The target is a probable CcdB toxin from Betaproteobacteria.

Target sequence: MCTLSIPRPGEVVKAWMPETEEVCSPGRKFRPVFVVATDDRNGRTEVLCVYGTSQHIDRIGRGEFVVSCSDLPLEKPTKFSFRKMFWLPLDKTYFTDYEQQVSFGNLPVKYRRMLAFAAKEAGLG

Starting nanobody, numbered sequentially along the chain: QVQLQESGGGLVQAGGSLRLSCAASGSDSPPDSMGWYRQAPGKQREFVAISYYALRKYAGSVKGRFTISRDNAKNTVYLQMNSLEPEDTAVYYCNVWYGVAQYWGQGTQVTVSA

Predicted structure:
């Protein structure tokens, strides 16, 4: 079994994240996700991921924040929503494209206040 | 140097309640994340609850029974554990993140008797 690198909290990586938590299979797009936590449950690692999209970045709703391409090597500015946050299994079907993991690195410390605000907004609703 | 002080564990009867506390010291700012993991005898450590800033998430097995909360002025996280079951018996560990730096507490024993 090939061992995958475990993402760290605050890291942005790519995953086949589904649109909703009710979907029990990988999503159709290998997209940026923001990592909040990891969990080793019964010998299986899961990653708590926040959904990212390059769509509608000019409309920032409750519990959302945008990461600039100047701060991480993203292809496009990406909006993340703490209201779309699911555990995903750390395996090849969710976290690799052609057996390769993608990491954009950790968000710079300047994002801490934005993260705290967005997380608080999501918790209120 | 960051240090974590856990307290509040003990022995309770099934159906009872306990409140765990974990105070973080040695940093000028609040942690990004504070949470709880547990390890039962003969099992791997498993996630219980996390408070990522004000956003809370729970393991399915404790949802509705356990409540996590934080006091950022004291850099302290709490775990209110209600309706305890024998399968909740474990050593409970505080887990804290400051950026990419992770810290673990020494653990506090929770024992739930039938």
């Amino acid at each position: 079994m090939c061992t995958l690198s475990i993402p760290r909290p605050g890291e942005v990586v790519k995953a086949w994240m589904p649109e909703t938590e009710e979907v029990c299979s990988p999503g159709r797009k290998f997209r940026p996700v923001f990592v909040v936590a990891t969990d080793d449950r019964n010998g299986r690692t899961e990653v708590l991921c926040v959904y990212g999209t390059s769509q509608h970045i000019d409309r920032i709703g409750r519990g959302e924040f945008v990461v600039s391409c100047s701060d991480l090597p993203l292809e496009k500015p990406t909006k993340f929503s703490f209201r779309k946050m699911f555990w995903l299994p750390l395996d090849k079907t969710y976290f690799t494209d052609y057996e390769q993991q993608v990491s954009f690195g950790n968000l710079p410390v300047k994002y801490r206040r934005m993260l705290a605000f967005a997380a608080k907004e999501a918790g209120l609703g | 140097q960051v240090q974590l002080q856990e307290s509040g564990g003990g022995l309770v009867q099934a159906g009872g309640s306990l409140r765990l506390s974990c105070a973080a010291s040695g940093s000028d700012s609040p942690p990004d994340s504070m949470g709880w993991y547990r390890q039962a005898p003969g099992k791997q450590r498993e996630f219980v609850a996390i408070s990522y800033y004000a956003l809370r998430k729970y393991a399915g097995s404790v949802k509705g029974r356990f409540t996590i909360s934080r006091d950022n002025a004291k850099n302290t996280v709490y775990l209110q554990m209600n309706s305890l079951e024998p399968e909740d018996t474990a050593v409970y560990y505080c887990n804290v993140w400051y950026g990419v730096a992770q810290y673990w507490g020494q653990g506090t024993q929770v024992t739930v008797s039938a």

All structures here are computed, and each effect on binding is inferred from those models rather than measured.

The first variant pairs S29F in CDR1 with Y98V in CDR3, and predicted binding is essentially unchanged. F29 only grazes the target's R112, as the serine did, and V98 brushes the same arginine where the tyrosine had no lasting contact. The binder's P30 loses its backbone hydrogen bond to R112. The starting design remains the incumbent, the best design so far, on which the next variant is built.

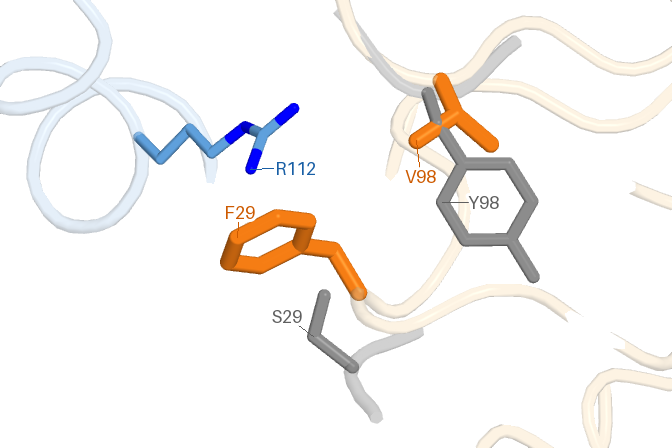
S29F and Y98V near the target's R112, with old side chains in gray, new ones in orange and target residues in blue. Here and below, any dashes link polar atoms that lie close in one sampled model; a bond that most other predictions lack is treated as absent in the text.

S29F with Y58H in CDR2 comes out ahead in the prediction and becomes the incumbent. This time F29 rests against the target's R112, although the P30 hydrogen bond is again lost. An aromatic ring is a reasonable partner for an arginine side chain, but S29F brought no gain alongside Y98V. Neither tyrosine nor histidine at position 58 makes steady contact with the target, so the credit cannot be assigned.

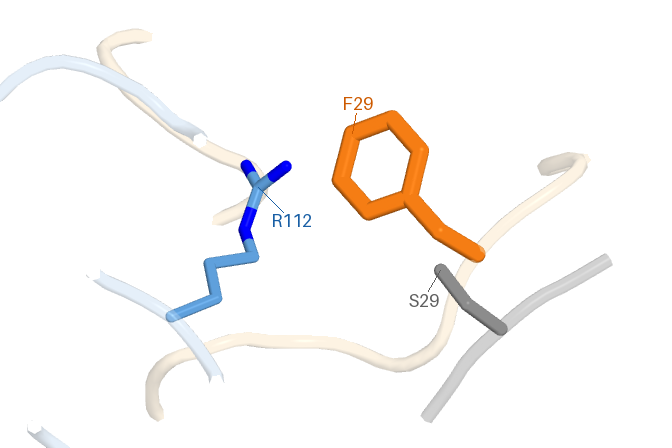
S29F beside the target's R112.

D32R in CDR1 with Y53P in CDR2 is predicted to destabilize the complex severely, and no reliable pose emerges. In the incumbent, D32 forms a salt bridge with the target's R112, while Y53 lies against L115 and A116 of the same helix. Arginine would put like charges together, and proline removes the ring and constrains the loop. Either could be responsible.

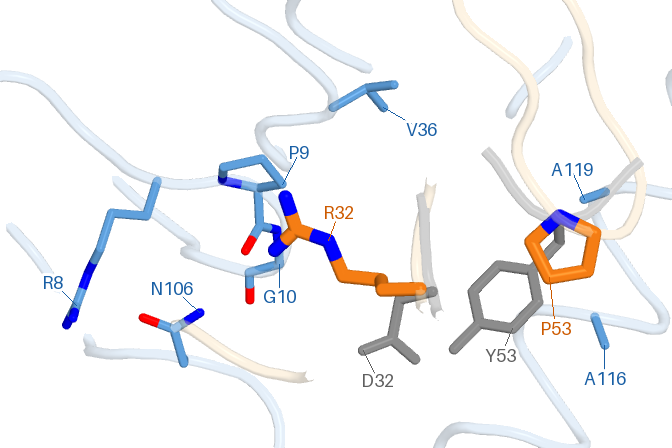
D32R and Y53P overlaid on the incumbent's pose, with target residues including R8, P9, A116 and A119.

With Y52D alone, predicted binding is far weaker, and the nanobody cannot be placed with confidence. The CDR2 tyrosine covers a hydrophobic patch formed by the target's F34, V36 and F82. Aspartate is probably too short to cover it, and burying a charge against nonpolar side chains is costly.

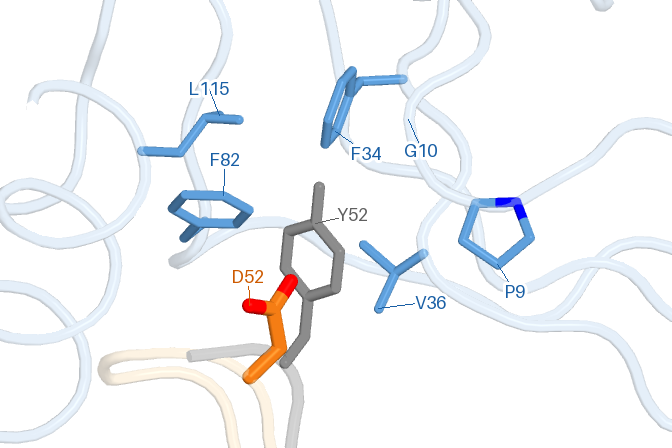
Y52D overlaid on the incumbent's pose, near the target's F34, V36 and F82.

W97F in CDR3 falls far behind in the prediction. Tryptophan spans the target's R8 and P9, whereas phenylalanine reaches only P9, and the binder's V100 also stops packing against R8. Aromatic character alone seems insufficient here: the broad indole may be needed to engage this target loop and support the neighboring contact.

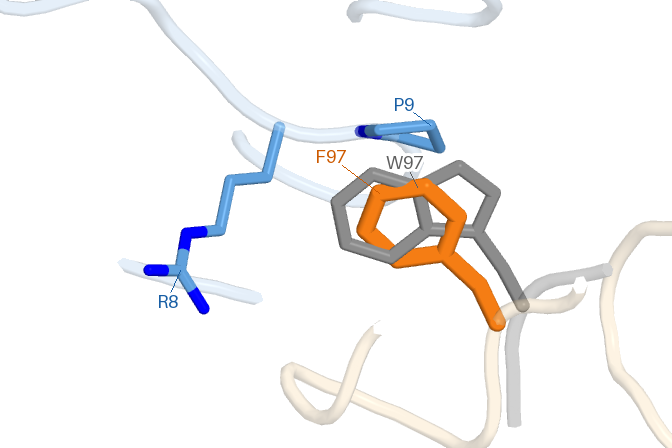
W97F beside the target's R8 and P9.

Combining Y53F with W97Y gives weaker predicted binding. F53 keeps the target's L115 and A116 and adds R112 and A119, and the binder's P30 regains its hydrogen bond to R112. Y97, however, touches only P9, and V100 again loses its packing on R8. The echo of W97F suggests that the smaller ring at 97 is the liability, though the two mutations are not separated.

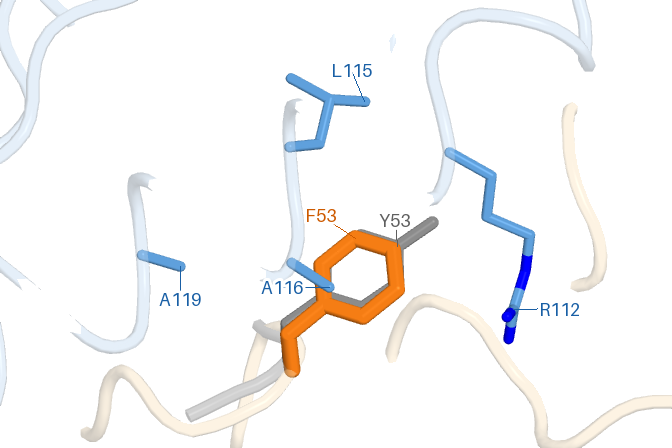
Y53F against the target's R112, L115, A116 and A119.

Y52N and A59G, both in CDR2, are predicted to destabilize the complex greatly, leaving its pose uncertain. A59 has no steady target contact, while Y52 again gives up the ring that covers the target's F34, V36 and F82. Asparagine is neutral, so if position 52 is the cause, the trouble goes beyond charge to the loss of nonpolar surface.

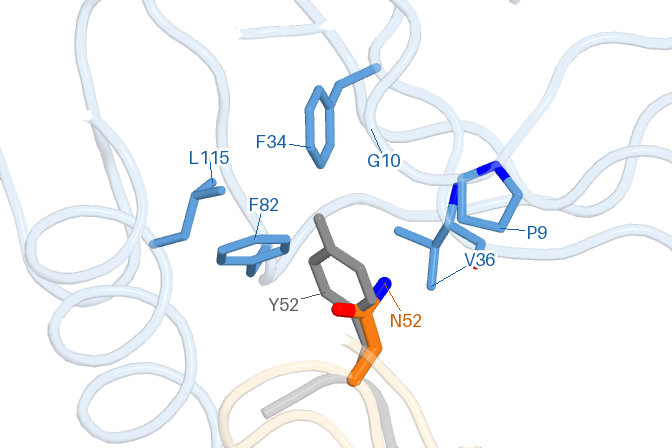
Y52N overlaid on the incumbent's pose, near the target's F34, V36 and F82.

Predicted binding is much weaker for Y53F with V100T. F53 adds the target's R112 to its contacts with L115 and A116. In CDR3, valine packed against the target's R8 and N106; threonine keeps N106 but trades the packing on R8 for a backbone hydrogen bond. That may be a poor exchange, although these modest changes do not readily explain so large a drop.

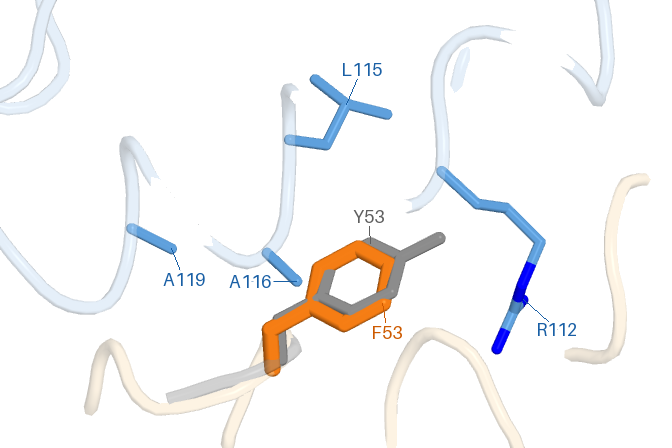
Y53F with the target's R112, L115, A116 and A119.

L55T in CDR2 with V100P in CDR3 ends up far behind in the prediction, without a dependable pose. L55 sits among the target's F82, M85 and A119, a nonpolar site that a short, polar threonine would probably fill poorly. Proline at 100 could also distort the loop that meets the target's R8 and N106.

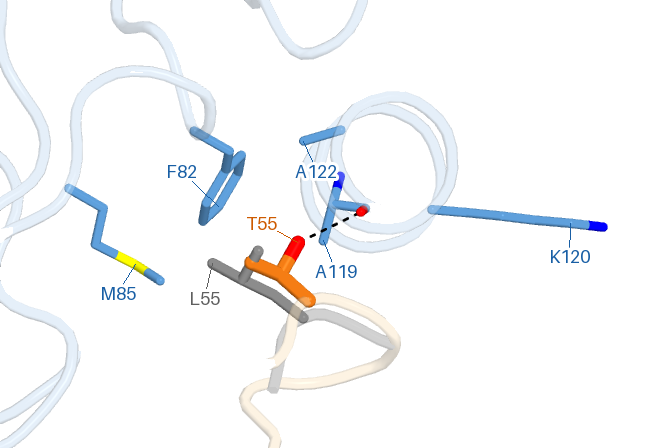
L55T near the target's F82, M85 and A119.

F29V with L55M is predicted to weaken binding sharply. V29 loses the phenylalanine's contact with the target's R112. M55 keeps F82 and A119 but exchanges M85 for V36 and L124 as the whole nanobody shifts. The binder's Y52 moves from V36 and F82 toward P9 and G10, Y53 leaves L115, and Q44 meets the target's N42. With so much rearranged, neither mutation can be singled out.

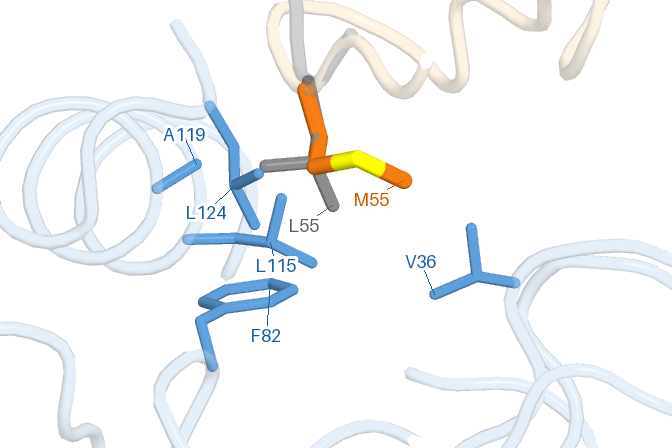
L55M near the target's V36, F82, A119 and L124, with the old binder overlaid on the new pose.

On its own, W97K makes predicted binding far weaker and yields no trustworthy pose. Lysine lacks the flat face that tryptophan presents to the target's R8 and P9, and it would bring a positive charge close to the arginine.

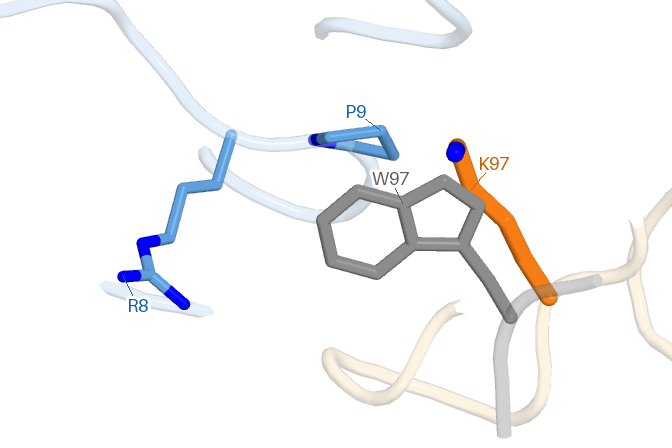
W97K beside the target's R8 and P9.

F29S, which restores the original serine, together with A59Q is predicted to stabilize the complex, and this variant becomes the incumbent. S29 lets go of the target's R112, while Q59 lightly touches R41, which the alanine did not. The pose shifts: the binder's S33 now meets the target's P9, and framework residues Q44 and E46 lie against R41. D32 loses its salt bridge with R112, and Y52 leaves V36 and F82. The gain may come from the new seating as a whole, which evidently needs neither the ring at 29 nor that salt bridge.

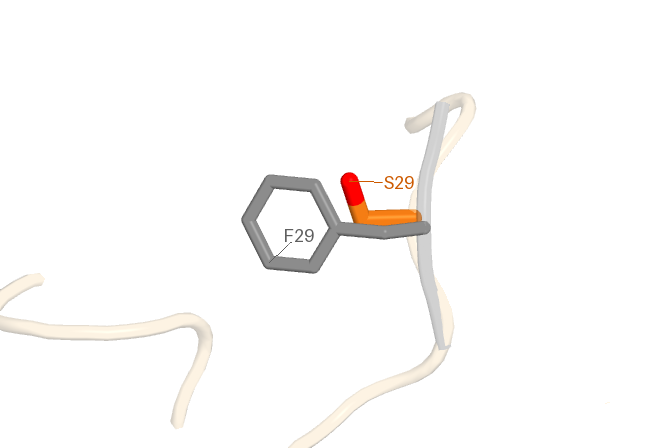
F29S with the old binder overlaid on the new pose and no target residue close enough to show.

S33D with G99D comes out far behind in the prediction, with no well-defined pose. S33 in CDR1 rests on the target's P9, and G99 in CDR3 just brushes R8. An aspartate near an arginine might look attractive, but replacing glycine restricts the backbone, and a charge at 33 would face a nonpolar proline ring. Either cost could outweigh the attraction.

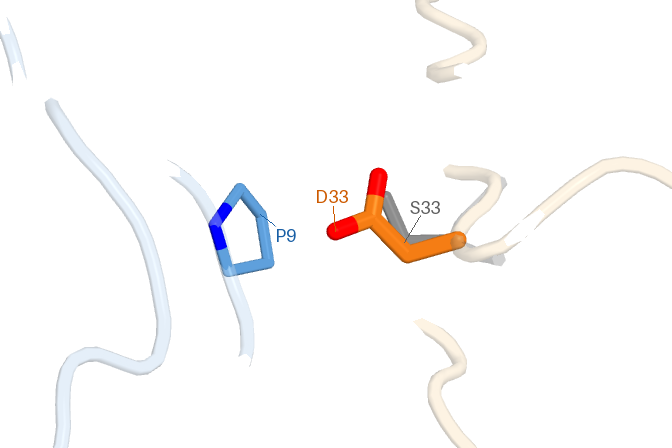
S33D overlaid on the incumbent's pose, beside the target's P9.

The CDR2 pair I50L and Y52H is predicted to destabilize the complex heavily, and the pose is again unresolved. In the incumbent, I50 contacts the target's P9, V36 and A37, while Y52 contacts P9, G10, F34 and L115. Histidine is aromatic but smaller and more polar than tyrosine, and leucine branches differently from isoleucine. This surface may demand a close match in shape.

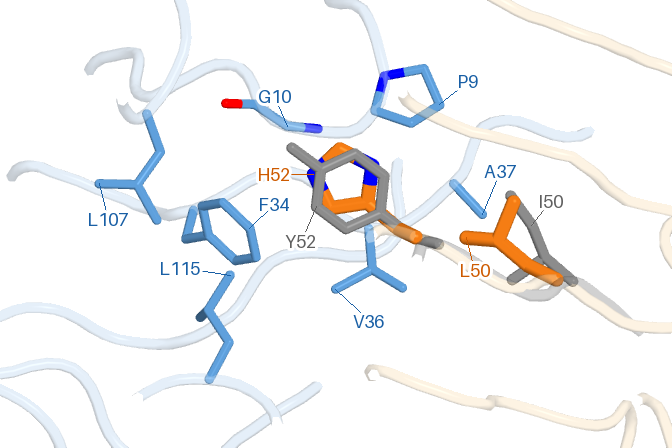
Y52H and I50L with target residues including P9, G10, F34, V36 and A37.

For I50F with Y52G, predicted binding is also far weaker, and no convincing pose is found. Glycine removes the side chain that covers the target's P9, G10, F34 and L115. A new ring at 50 does not compensate, and it may crowd the space that isoleucine occupies beside V36 and A37.

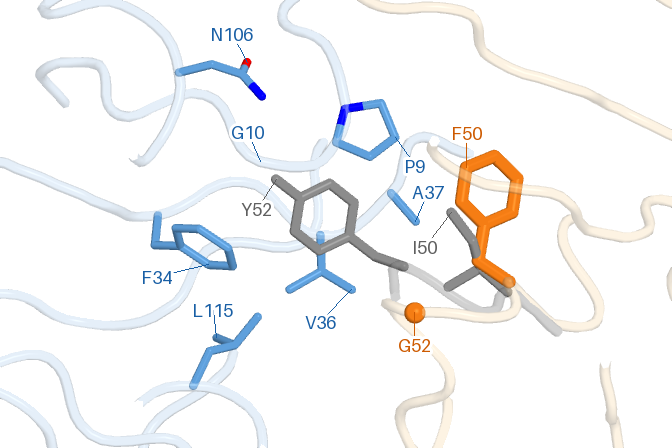
Y52G and I50F overlaid on the incumbent's pose, near the target's P9, F34, V36 and A37.

K57Y in CDR2 gives stronger predicted binding and is carried forward in the new incumbent. Lysine and tyrosine contact the same target residues, L48 and M85, and this single mutation accounts for the gain. Both partners are hydrophobic, so a broad, uncharged ring probably suits them better than a flexible chain with a charged tip.

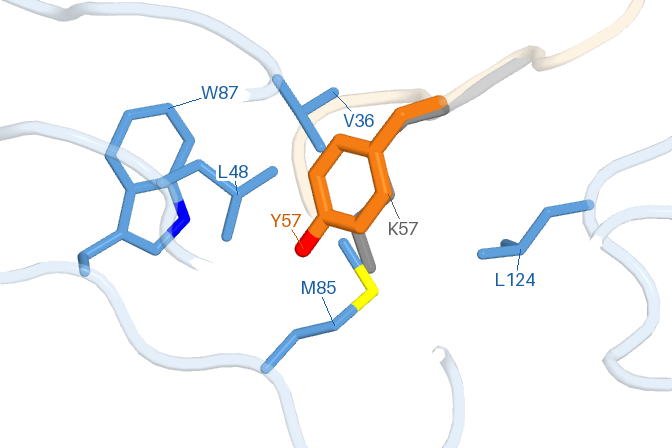
K57Y with the target's L48 and M85 and nearby V36, W87 and L124.

S33I with W97S is predicted to destabilize the complex substantially. I33 keeps the serine's contact with the target's P9, but S97 holds neither R8 nor P9. In CDR2, Y53 loses a hydrogen bond to the target's R112, and L55 trades V36 and L124 for L115. Removing the indole is the likelier cause, given the other substitutions at 97.

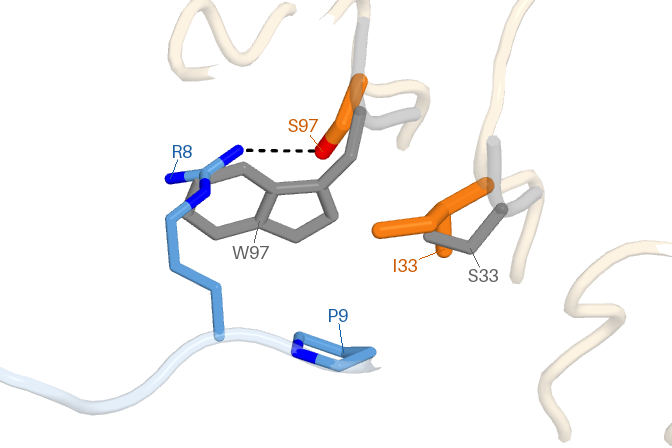
W97S and S33I beside the target's R8 and P9.

L55M alone leaves predicted binding about the same, and the incumbent stays. Methionine retains the target's V36, F82 and A119 but misses L124. Elsewhere, the binder's S33 loses contact with P9, Q44 with G43, and Y53 its hydrogen bond to R112. In this pose, the site appears to accept either hydrophobic side chain.

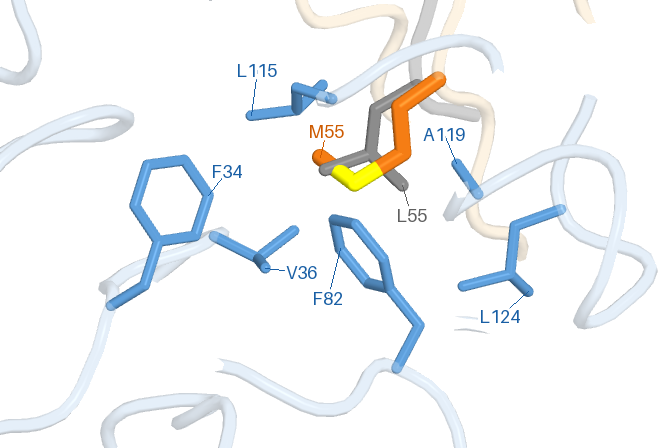
L55M among the target's V36, F82, A119 and L124.

The best design overall carries K57Y, Y58H and A59Q. It has a confidently modelled interface and is predicted to bind far more strongly than the starting nanobody.

Final sequence: QVQLQESGGGLVQAGGSLRLSCAASGSDSPPDSMGWYRQAPGKQREFVAISYYALRYHQGSVKGRFTISRDNAKNTVYLQMNSLEPEDTAVYYCNVWYGVAQYWGQGTQVTVSA

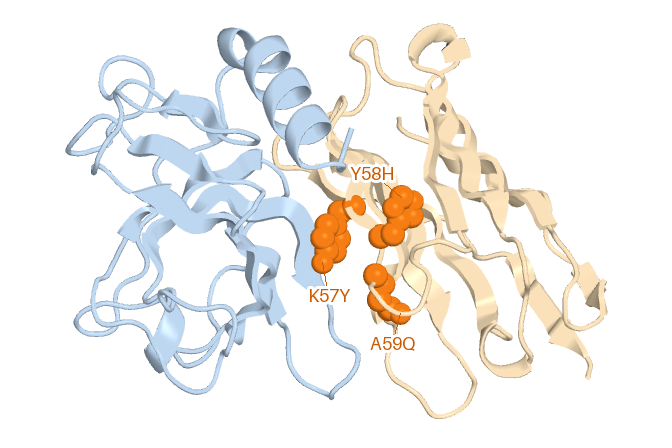
The final complex, with the target in pale blue, the binder in pale orange and side chains that differ from the start as orange spheres.

Against this target, the predictions favor a binder that covers its nonpolar surface with large, well-fitted side chains. The clearest preferences are tyrosine at 52 over the target's P9, G10, F34 and L115, tryptophan at 97 against R8 and P9, and tyrosine rather than lysine at 57 against L48 and M85. Position 55 takes leucine or methionine beside the target's V36, F82 and A119. I50, Y53 and V100 seem worth keeping, though they were changed only alongside other mutations, as were H58 and Q59, whose individual value is unknown.

Around this core, the modelled binder uses Y37 and F47 to hydrogen-bond with the target's T38 and D39, Q44 and E46 to meet R41, and R56 to hydrogen-bond with L124 and G125; none of these was varied. The predictions argue against shrinking the rings at 52 and 97 or putting charges in their place, and, more tentatively, against proline in the contact loops.